# Shaping a minibinder against a cytokinin-activating enzyme

The target is cytokinin riboside 5'-monophosphate phosphoribohydrolase, an enzyme that releases active cytokinins from their nucleotide precursors. The site is an exposed strand flanked by helices and loops, and the binder is a 63-residue miniprotein.

Target sequence: MRRVCVFCGSAAGARPDYAREAEALGRAIAARGMGLVFGGGAVGLMGIVARAAQAAGAPVTGIIPHGLVAREAGARDLADLRIVDSMHERKALMAELSDGFVVLPGGFGTLEEAVEALTWLQLGIHRKGVVFVNTLGFWSRQMAMLDHMVAEGLLRAEMRPMAMLAPDAEAALDALAAFVPPEVPRWLRPGEA

Starting binder: GMKTWRVRLRQGKRAQTITVPKPYGEPPTDDQVAEWALAAFRAAAEDPAHKTGPVDIEVERLN

The predicted pose of the binder on its target:
């Protein structure tokens, strides 16, 4: 695994534990000789993980739509900043550059990015793992909602394990390294029919 | 094919290289690319004095 993509909040959250785990993740990425791919913003947990990774010597690639620069780009000089046209291009390039996804606590944007990565894995668009870092149980209710989707017959039981859960940053990176993609799904990519 | 620009920006001791990949659709002009990269360069500055003032900009199309 060469690069990991991190999805996380643009705020730091209510507890210092969130920031502490973001710092730990940034350091762990560097200590394993990996690079970080992230959304390019300097605020909240997003900025914390990027600063920690860079300070520890990891290559850091940030990807930001030109329309969001004023809102998300802060007082950080990235060695590798990429400007794209849209959120769609941002997420596509983040996935292309990365060998797996780590999801820290966050809001709607974090959840949307994580669910898209899971959907792409389900459809066979990529074969990359997705691991949620469950700091203080942040994602536990989301995991319960996914279990409910399976129980109601709206998420296939064989797909449920694609949403991996880890207690901390080190466990998340271990889970990504051990991830085995499911068998090729029966759904075809656009243009393959 | 994909079009990619490289923008080198310098302001005193600050320097940054920004890339602009454009895989689809109508490509931006070199001036638009420079404008986007400059906005990002200024927004990322820690020193308020670097959020304004002249910036040396070089735009290069890579393909």
């Amino acid at each position: 695994m060469r690069r990991v993509c991190v999805f996380c909040g643009s705020a730091a959250g209510a507890r210092p534990d969130y920031a502490r785990e973001a710092e730990a993740l940034g350091r762990a990425i560097a200590a394993r000789g990996m690079g970080l791919v992230f959304g390019g913003g300097a605020v909240g947990l997003m900025g914390i993980v990027a600063r920690a990774a860079q300070a520890a010597g990891a290559p850091v690639t940030g990807i930001i739509p030109h329309g969001l620069v004023a809102r998300e780009a802060g007082a950080r000089d990235l060695a590798d900043l990429r400007i794209v046209d849209s959120m769609h291009e941002r997420k596509a390039l983040m996935a292309e550059l990365s060998d797996g996804f780590v999801v820290l606590p966050g809001g709607f944007g974090t959840l949307e990015e994580a669910v898209e990565a899971l959907t792409w894995l389900q459809l066979g668009i990529h074969r990359k793992g997705v691991v949620f870092v469950n700091t203080l149980g942040f994602w536990s209710r989301q995991m319960a909602m996914l279990d409910h989707m399976v129980a109601e017959g709206l998420l296939r039981a064989e797909m449920r394990p694609m949403a991996m859960l880890a207690p901390d940053a080190e466990a998340a990176l271990d889970a990504l390294a051990a991830f085995v993609p499911p068998e090729v799904p029966r759904w075809l990519r656009p243009g393959e029919a | 094919g994909m079009k990619t620009w490289r923008v080198r920006l310098r302001q005193g001791k600050r320097a940054q290289t920004i890339t602009v990949p454009k895989p689809y659709g109508e490509p931006p002009t070199d001036d638009q690319v420079a404008e986007w990269a400059l906005a990002a360069f200024r927004a990322a500055a820690e020193d308020p004095a670097h959020k304004t003032g002249p910036v040396d900009i070089e735009v290069e199309r890579l393909n």

At the start, the binder's second strand pairs with the target's strand at L81 and I83, while its helix lies across target H66, V69, A73 and R76. Each design is compared with the incumbent, the best so far. All structures and outcomes here are computed predictions, with no experiment to confirm them.

## The helix and the binder's loops

Problem: What does A to F at position 44, in the binder's helix, do?

Solution: It is predicted to improve binding and becomes the incumbent. Alanine touches only target R76, whereas phenylalanine also reaches target A42, A73 and L81 and forms a backbone hydrogen bond with R76. The ring probably fills space that a methyl group leaves empty.

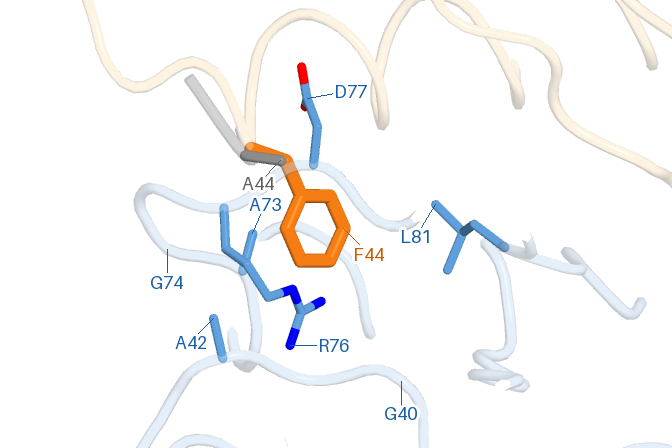
A to F at position 44 near target A42, A73, R76 and L81, with the old side chain gray, the new one orange and target residues blue. In every panel, a dashed line is a polar contact in that particular model; the text goes by what most predictions agree on, which may be fewer bonds.

Problem: How do M to R at position 2, P to L at position 23 and H to E at position 50 fare together?

Solution: The design scores above the incumbent, and all three loop substitutions carry forward. R2 and E50 form salt bridges with target E96 and R76, respectively, where the old residues had no lasting contact. L23 keeps proline's packing on target E89 and adds a backbone hydrogen bond to it, plus contact with A92 and L93. Their individual contributions cannot be separated.

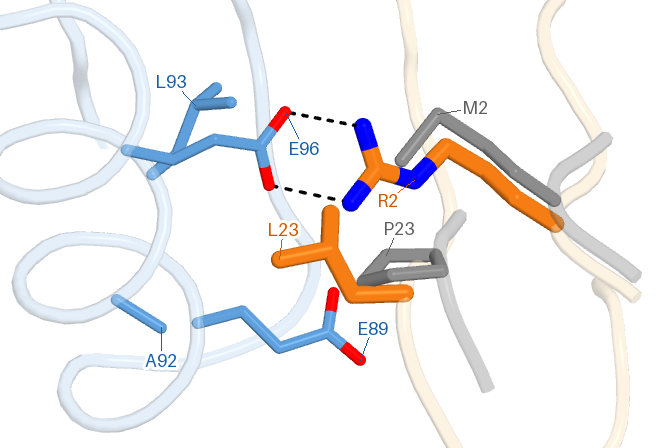
P to L at position 23 and M to R at position 2, with target E89, A92, L93 and E96.

Problem: What about E to S at position 46, in the loop after the helix?

Solution: It scores level with the incumbent, which stays. Glutamate rests against target R76, while serine only grazes A75 and R76, suggesting that this contact is dispensable.

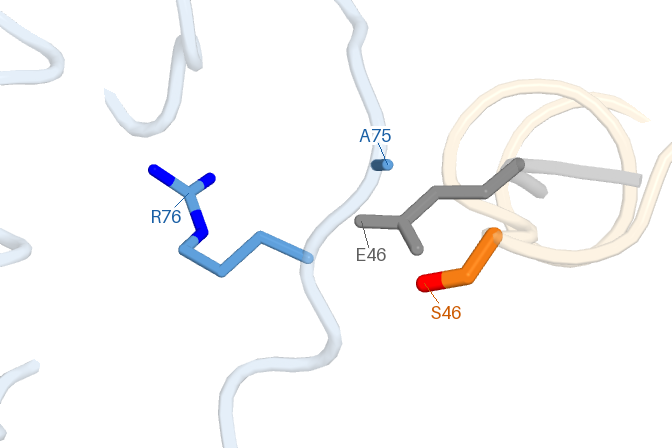
E to S at position 46, beside target A75 and R76.

## The paired strand and its neighbors

Problem: What follows from T to D at position 19, in the paired strand?

Solution: The design scores far below the incumbent. Threonine makes backbone hydrogen bonds with target L81 and I83 and leans on R82; aspartate keeps only the I83 link. Branched threonine suits strands much better than aspartate, so the pairing probably frays.

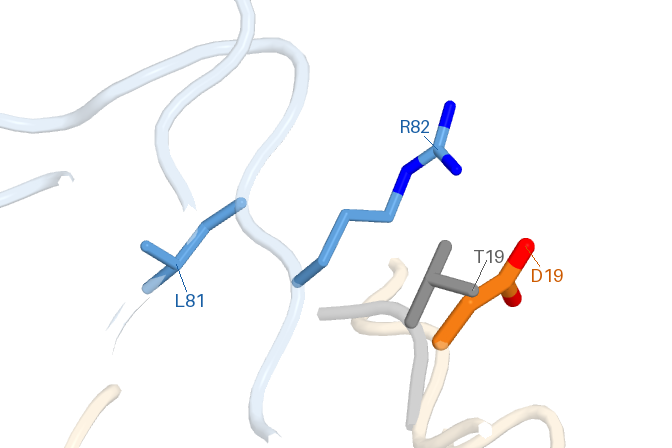
T to D at position 19, with target L81 and R82.

Problem: How does the binder take K to Y at position 22, A to G at position 43 and F to Y at position 44?

Solution: Together they are predicted to impair binding severely. Y22 loses lysine's salt bridges with target D85 and E89, and G43 gives up target V69. Y44 leaves target I64 and V69 and hydrogen bonds to the backbone of target G40. Any of these could contribute.

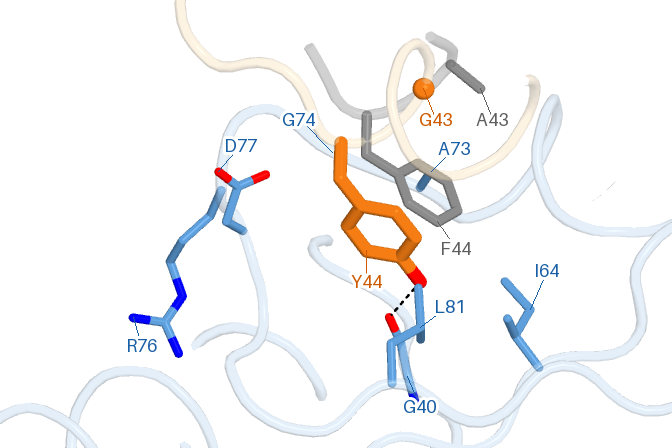
F to Y at position 44 and A to G at position 43, near target G40, I64, A73, R76 and L81.

Problem: What does K to S at position 22 do alone?

Solution: It scores far below the incumbent. Lysine bridges to target D85 and E89, but short, neutral serine merely brushes E89. This acidic patch appears to want a long, positive side chain.

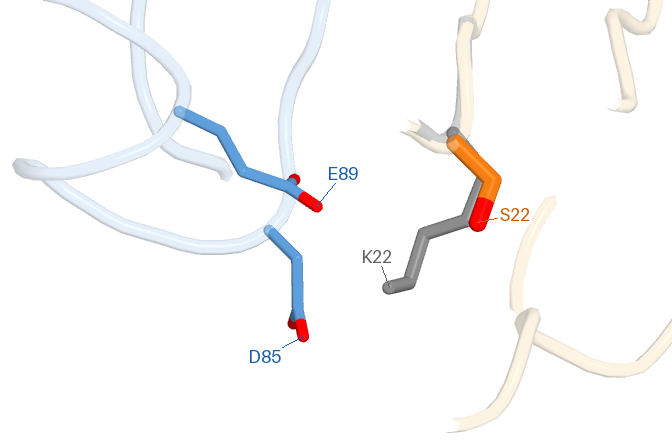
K to S at position 22, facing target D85 and E89.

Problem: What happens with R to D at position 14, a charge reversal in the same strand?

Solution: Predicted binding is essentially unchanged, and the incumbent stays. Arginine pairs with target D77 but sits near the like charge of target R76. Aspartate pairs with R76 instead, apparently an even trade.

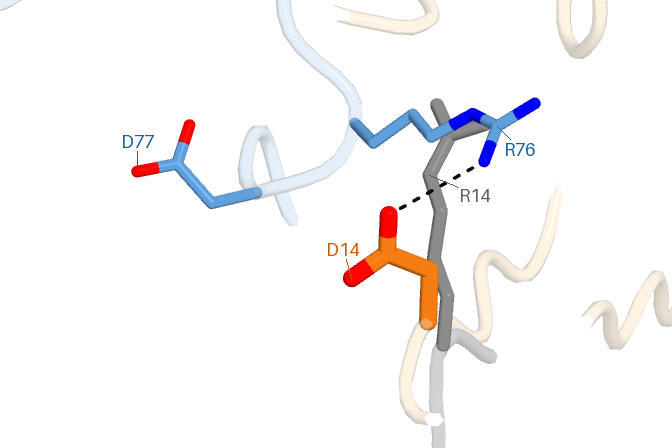
R to D at position 14, with target R76 and D77.

Problem: How does P to L at position 21, further along the strand, fare?

Solution: This design scores above the incumbent and replaces it. Proline touches target V84; leucine contacts R82 and L93 and makes a backbone hydrogen bond with I83. Leucine has the backbone NH that proline lacks, which likely extends the strand pairing.

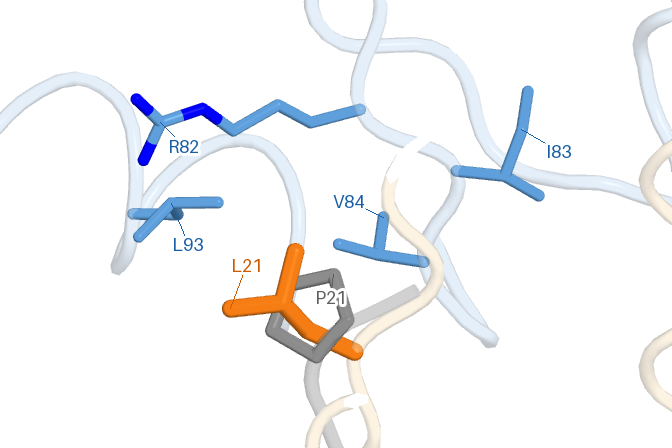
P to L at position 21, among target R82, I83, V84 and L93.

## The helix face and the rim

Problem: What is the effect of W to L at position 36, in the helix?

Solution: A large loss of binding is predicted. Tryptophan hydrogen bonds to target H66 and lies against H66, I83 and D85. Leucine retains only packing on H66, presumably because it lacks the broad ring and its NH donor.

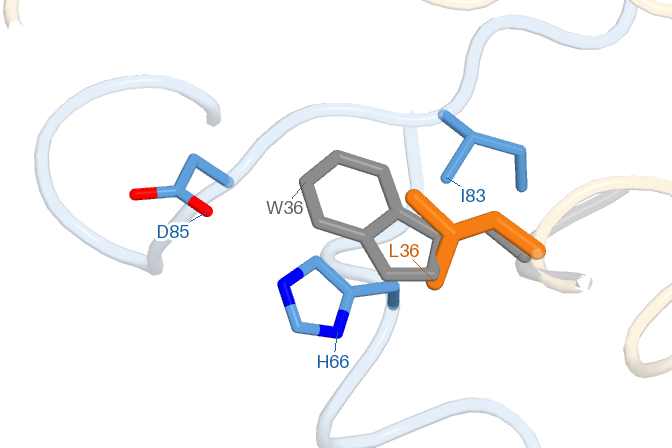
W to L at position 36, with target H66, I83 and D85.

Problem: What comes of R to A at position 2, L to F at position 23 and A to F at position 45?

Solution: The combination scores far below the incumbent. F23 adds contact with target L93, and F45 settles on target R76, L78 and L81, but A2 forfeits the salt bridge with target E96. The added packing evidently does not compensate, though no single culprit is isolated.

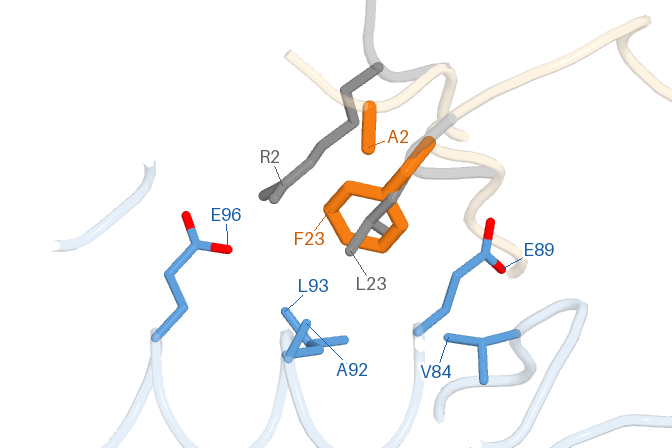
L to F at position 23 and R to A at position 2, near target E89, L93 and E96.

Problem: And L to F at position 23 with A to M at position 40 and F to I at position 44?

Solution: These are predicted to impair binding greatly. F23 again reaches target L93. M40 spreads from target V69 onto I64, G74, L81 and I83, while I44 keeps only G74. Methionine may be an inadequate stand-in for the ring at 44, but the effects are entangled.

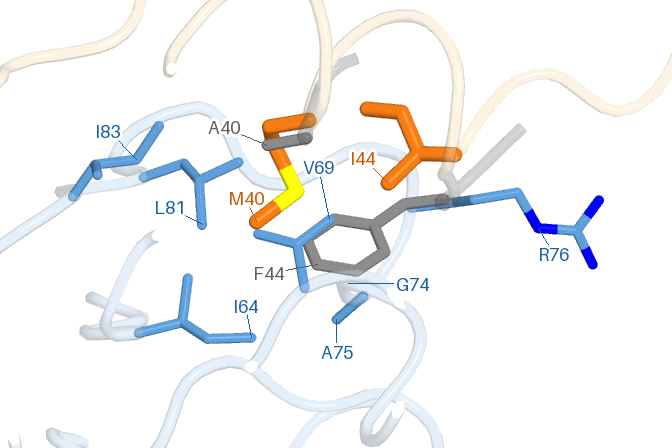
F to I at position 44 and A to M at position 40, with target I64, V69, G74, L81 and I83.

Problem: What does R to L at position 14 do?

Solution: It scores below the incumbent. The salt bridge with target D77 disappears, and leucine finds no stable partner. Since aspartate is tolerated, this position seems to want a charge of either sign.

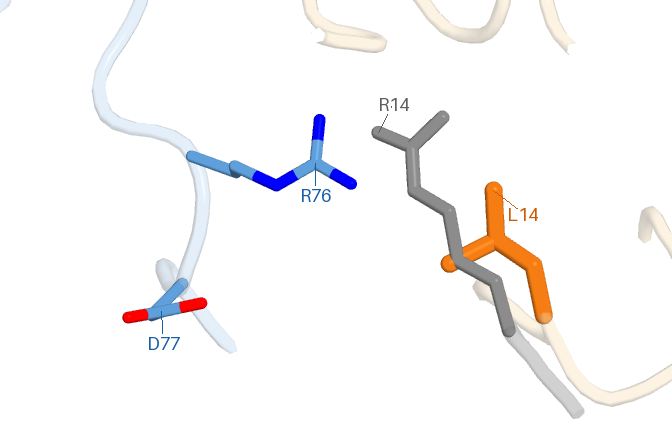
R to L at position 14, beside target R76 and D77.

Problem: How does Y to N at position 24, in the loop after the strand, compare?

Solution: It scores about even, so the incumbent stays. Tyrosine lies on target H88 and E89, with a backbone hydrogen bond to E89, whereas asparagine hardly meets E89. The contacts do not explain why this costs so little.

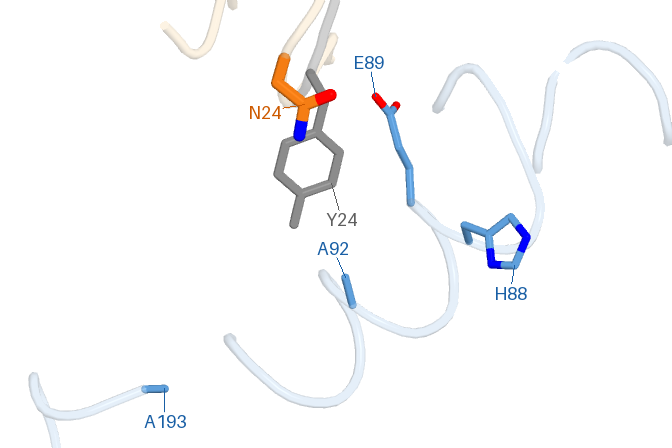
Y to N at position 24, near target H88, E89 and A92.

## The target's nonpolar patch and strand edge

Problem: What about F to L at position 44?

Solution: This substitution is predicted to impair binding. Phenylalanine in the incumbent covers target I64, V69, G74 and L81. Leucine keeps only G74 and adds a backbone hydrogen bond to R76, so it is probably too small to span the patch.

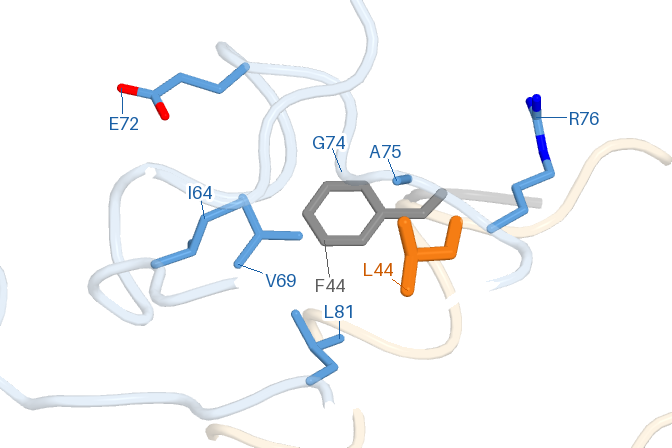
F to L at position 44, with target I64, V69, G74, R76 and L81.

Problem: How do R to F at position 14, I to L at position 18 and A to P at position 40 fare?

Solution: The design lands far below the incumbent. F14 touches target R76 but loses the D77 salt bridge, L18 keeps target L81, and P40 adds target I83 to V69. The lost charge and a helix-disrupting proline are both plausible causes.

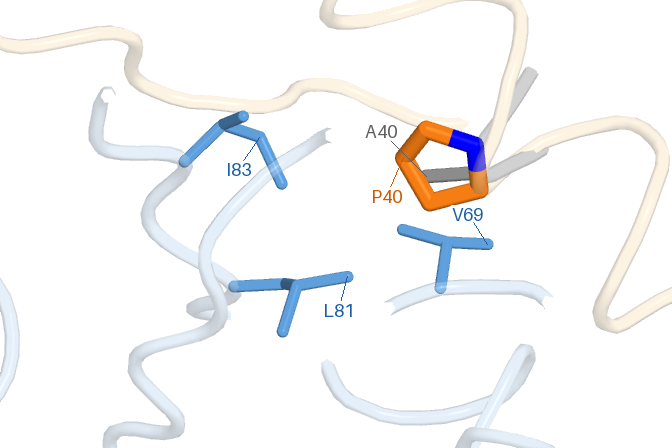
A to P at position 40, near target V69, L81 and I83.

Problem: What follows from L to Y at position 21?

Solution: It scores below the incumbent. Tyrosine preserves leucine's contacts with target R82, I83 and L93 and even adds a hydrogen bond to R82. Those contacts do not explain the drop, although elsewhere binder F44 loses target V69, hinting at a shifted fit.

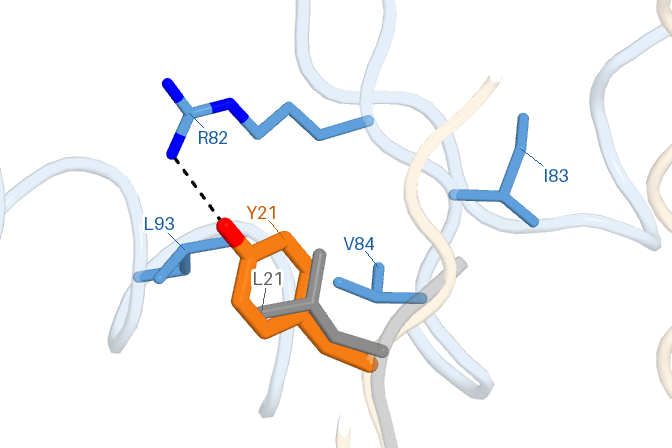
L to Y at position 21, among target R82, I83, V84 and L93.

Problem: What do R to I at position 14, L to F at position 23 and A to I at position 40 do together?

Solution: They are predicted to impair binding sharply. F23 gains target L93 and I40 gains target I83, but I14 loses the salt bridge with target D77, and binder K22 loses its bridge with target E89. Lost charge pairing may outweigh the new packing.

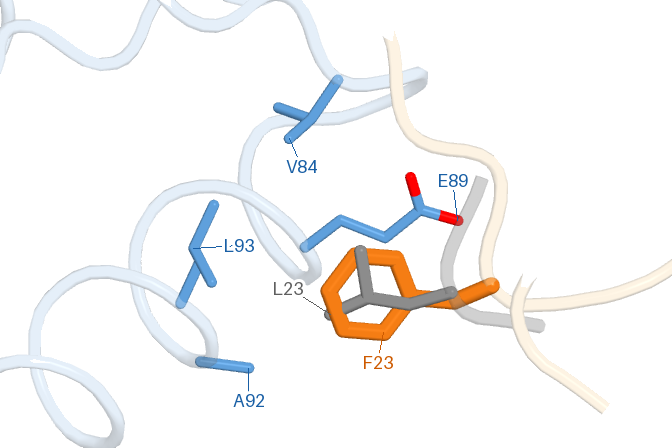
L to F at position 23, with target V84, E89, A92 and L93.

Problem: How does F to M at position 44 compare?

Solution: It scores below the incumbent. Methionine holds target G74 and L81 but misses I64 and V69. As with leucine, a nonpolar chain seems unable to match the ring's coverage.

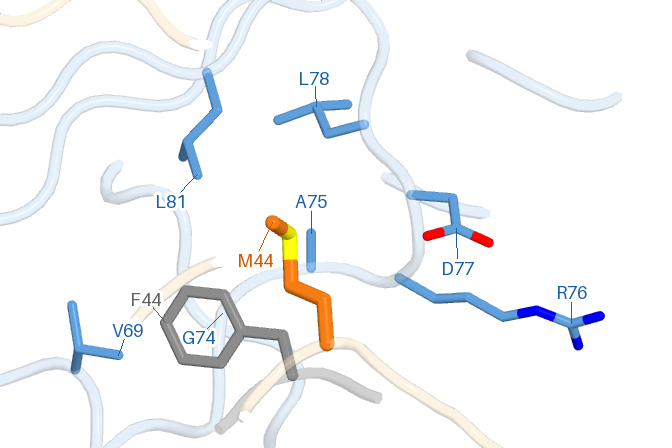
F to M at position 44, near target V69, G74 and L81.

## What this target wants

The best design carries R2, L21, L23, F44 and E50. It scores far above the start, and its interface is predicted with confidence.

Final binder: GRKTWRVRLRQGKRAQTITVLKLYGEPPTDDQVAEWALAAFRAFAEDPAEKTGPVDIEVERLN

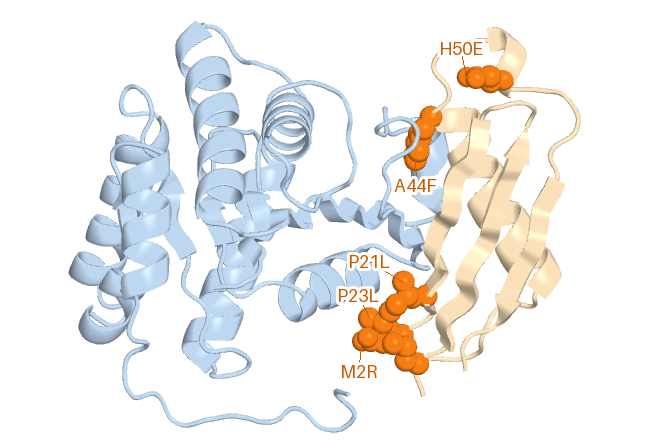
The final complex, with the target pale blue, the binder pale orange and side chains that differ from the start as orange spheres.

The predictions favor a binder strand paired with target L81 and I83, with threonine at position 19 and leucine at 21. On the helix, they favor tryptophan at 36 against target H66 and I83, and phenylalanine at 44 across target I64, V69, G74 and L81.

Around this core, they favor lysine at 22 for target D85 and E89, and arginine or aspartate at 14 beside target R76 and D77. Binder R2, L23 and E50 are supported only as a group, while positions 24 and 46 tolerate smaller polar residues.

The models argue against aspartate at 19, proline or tyrosine at 21, smaller side chains at 36 or 44, and removing the charge at 14 or 22. Every design with F23 or a replacement for A40 scores far below its incumbent, though always alongside other substitutions.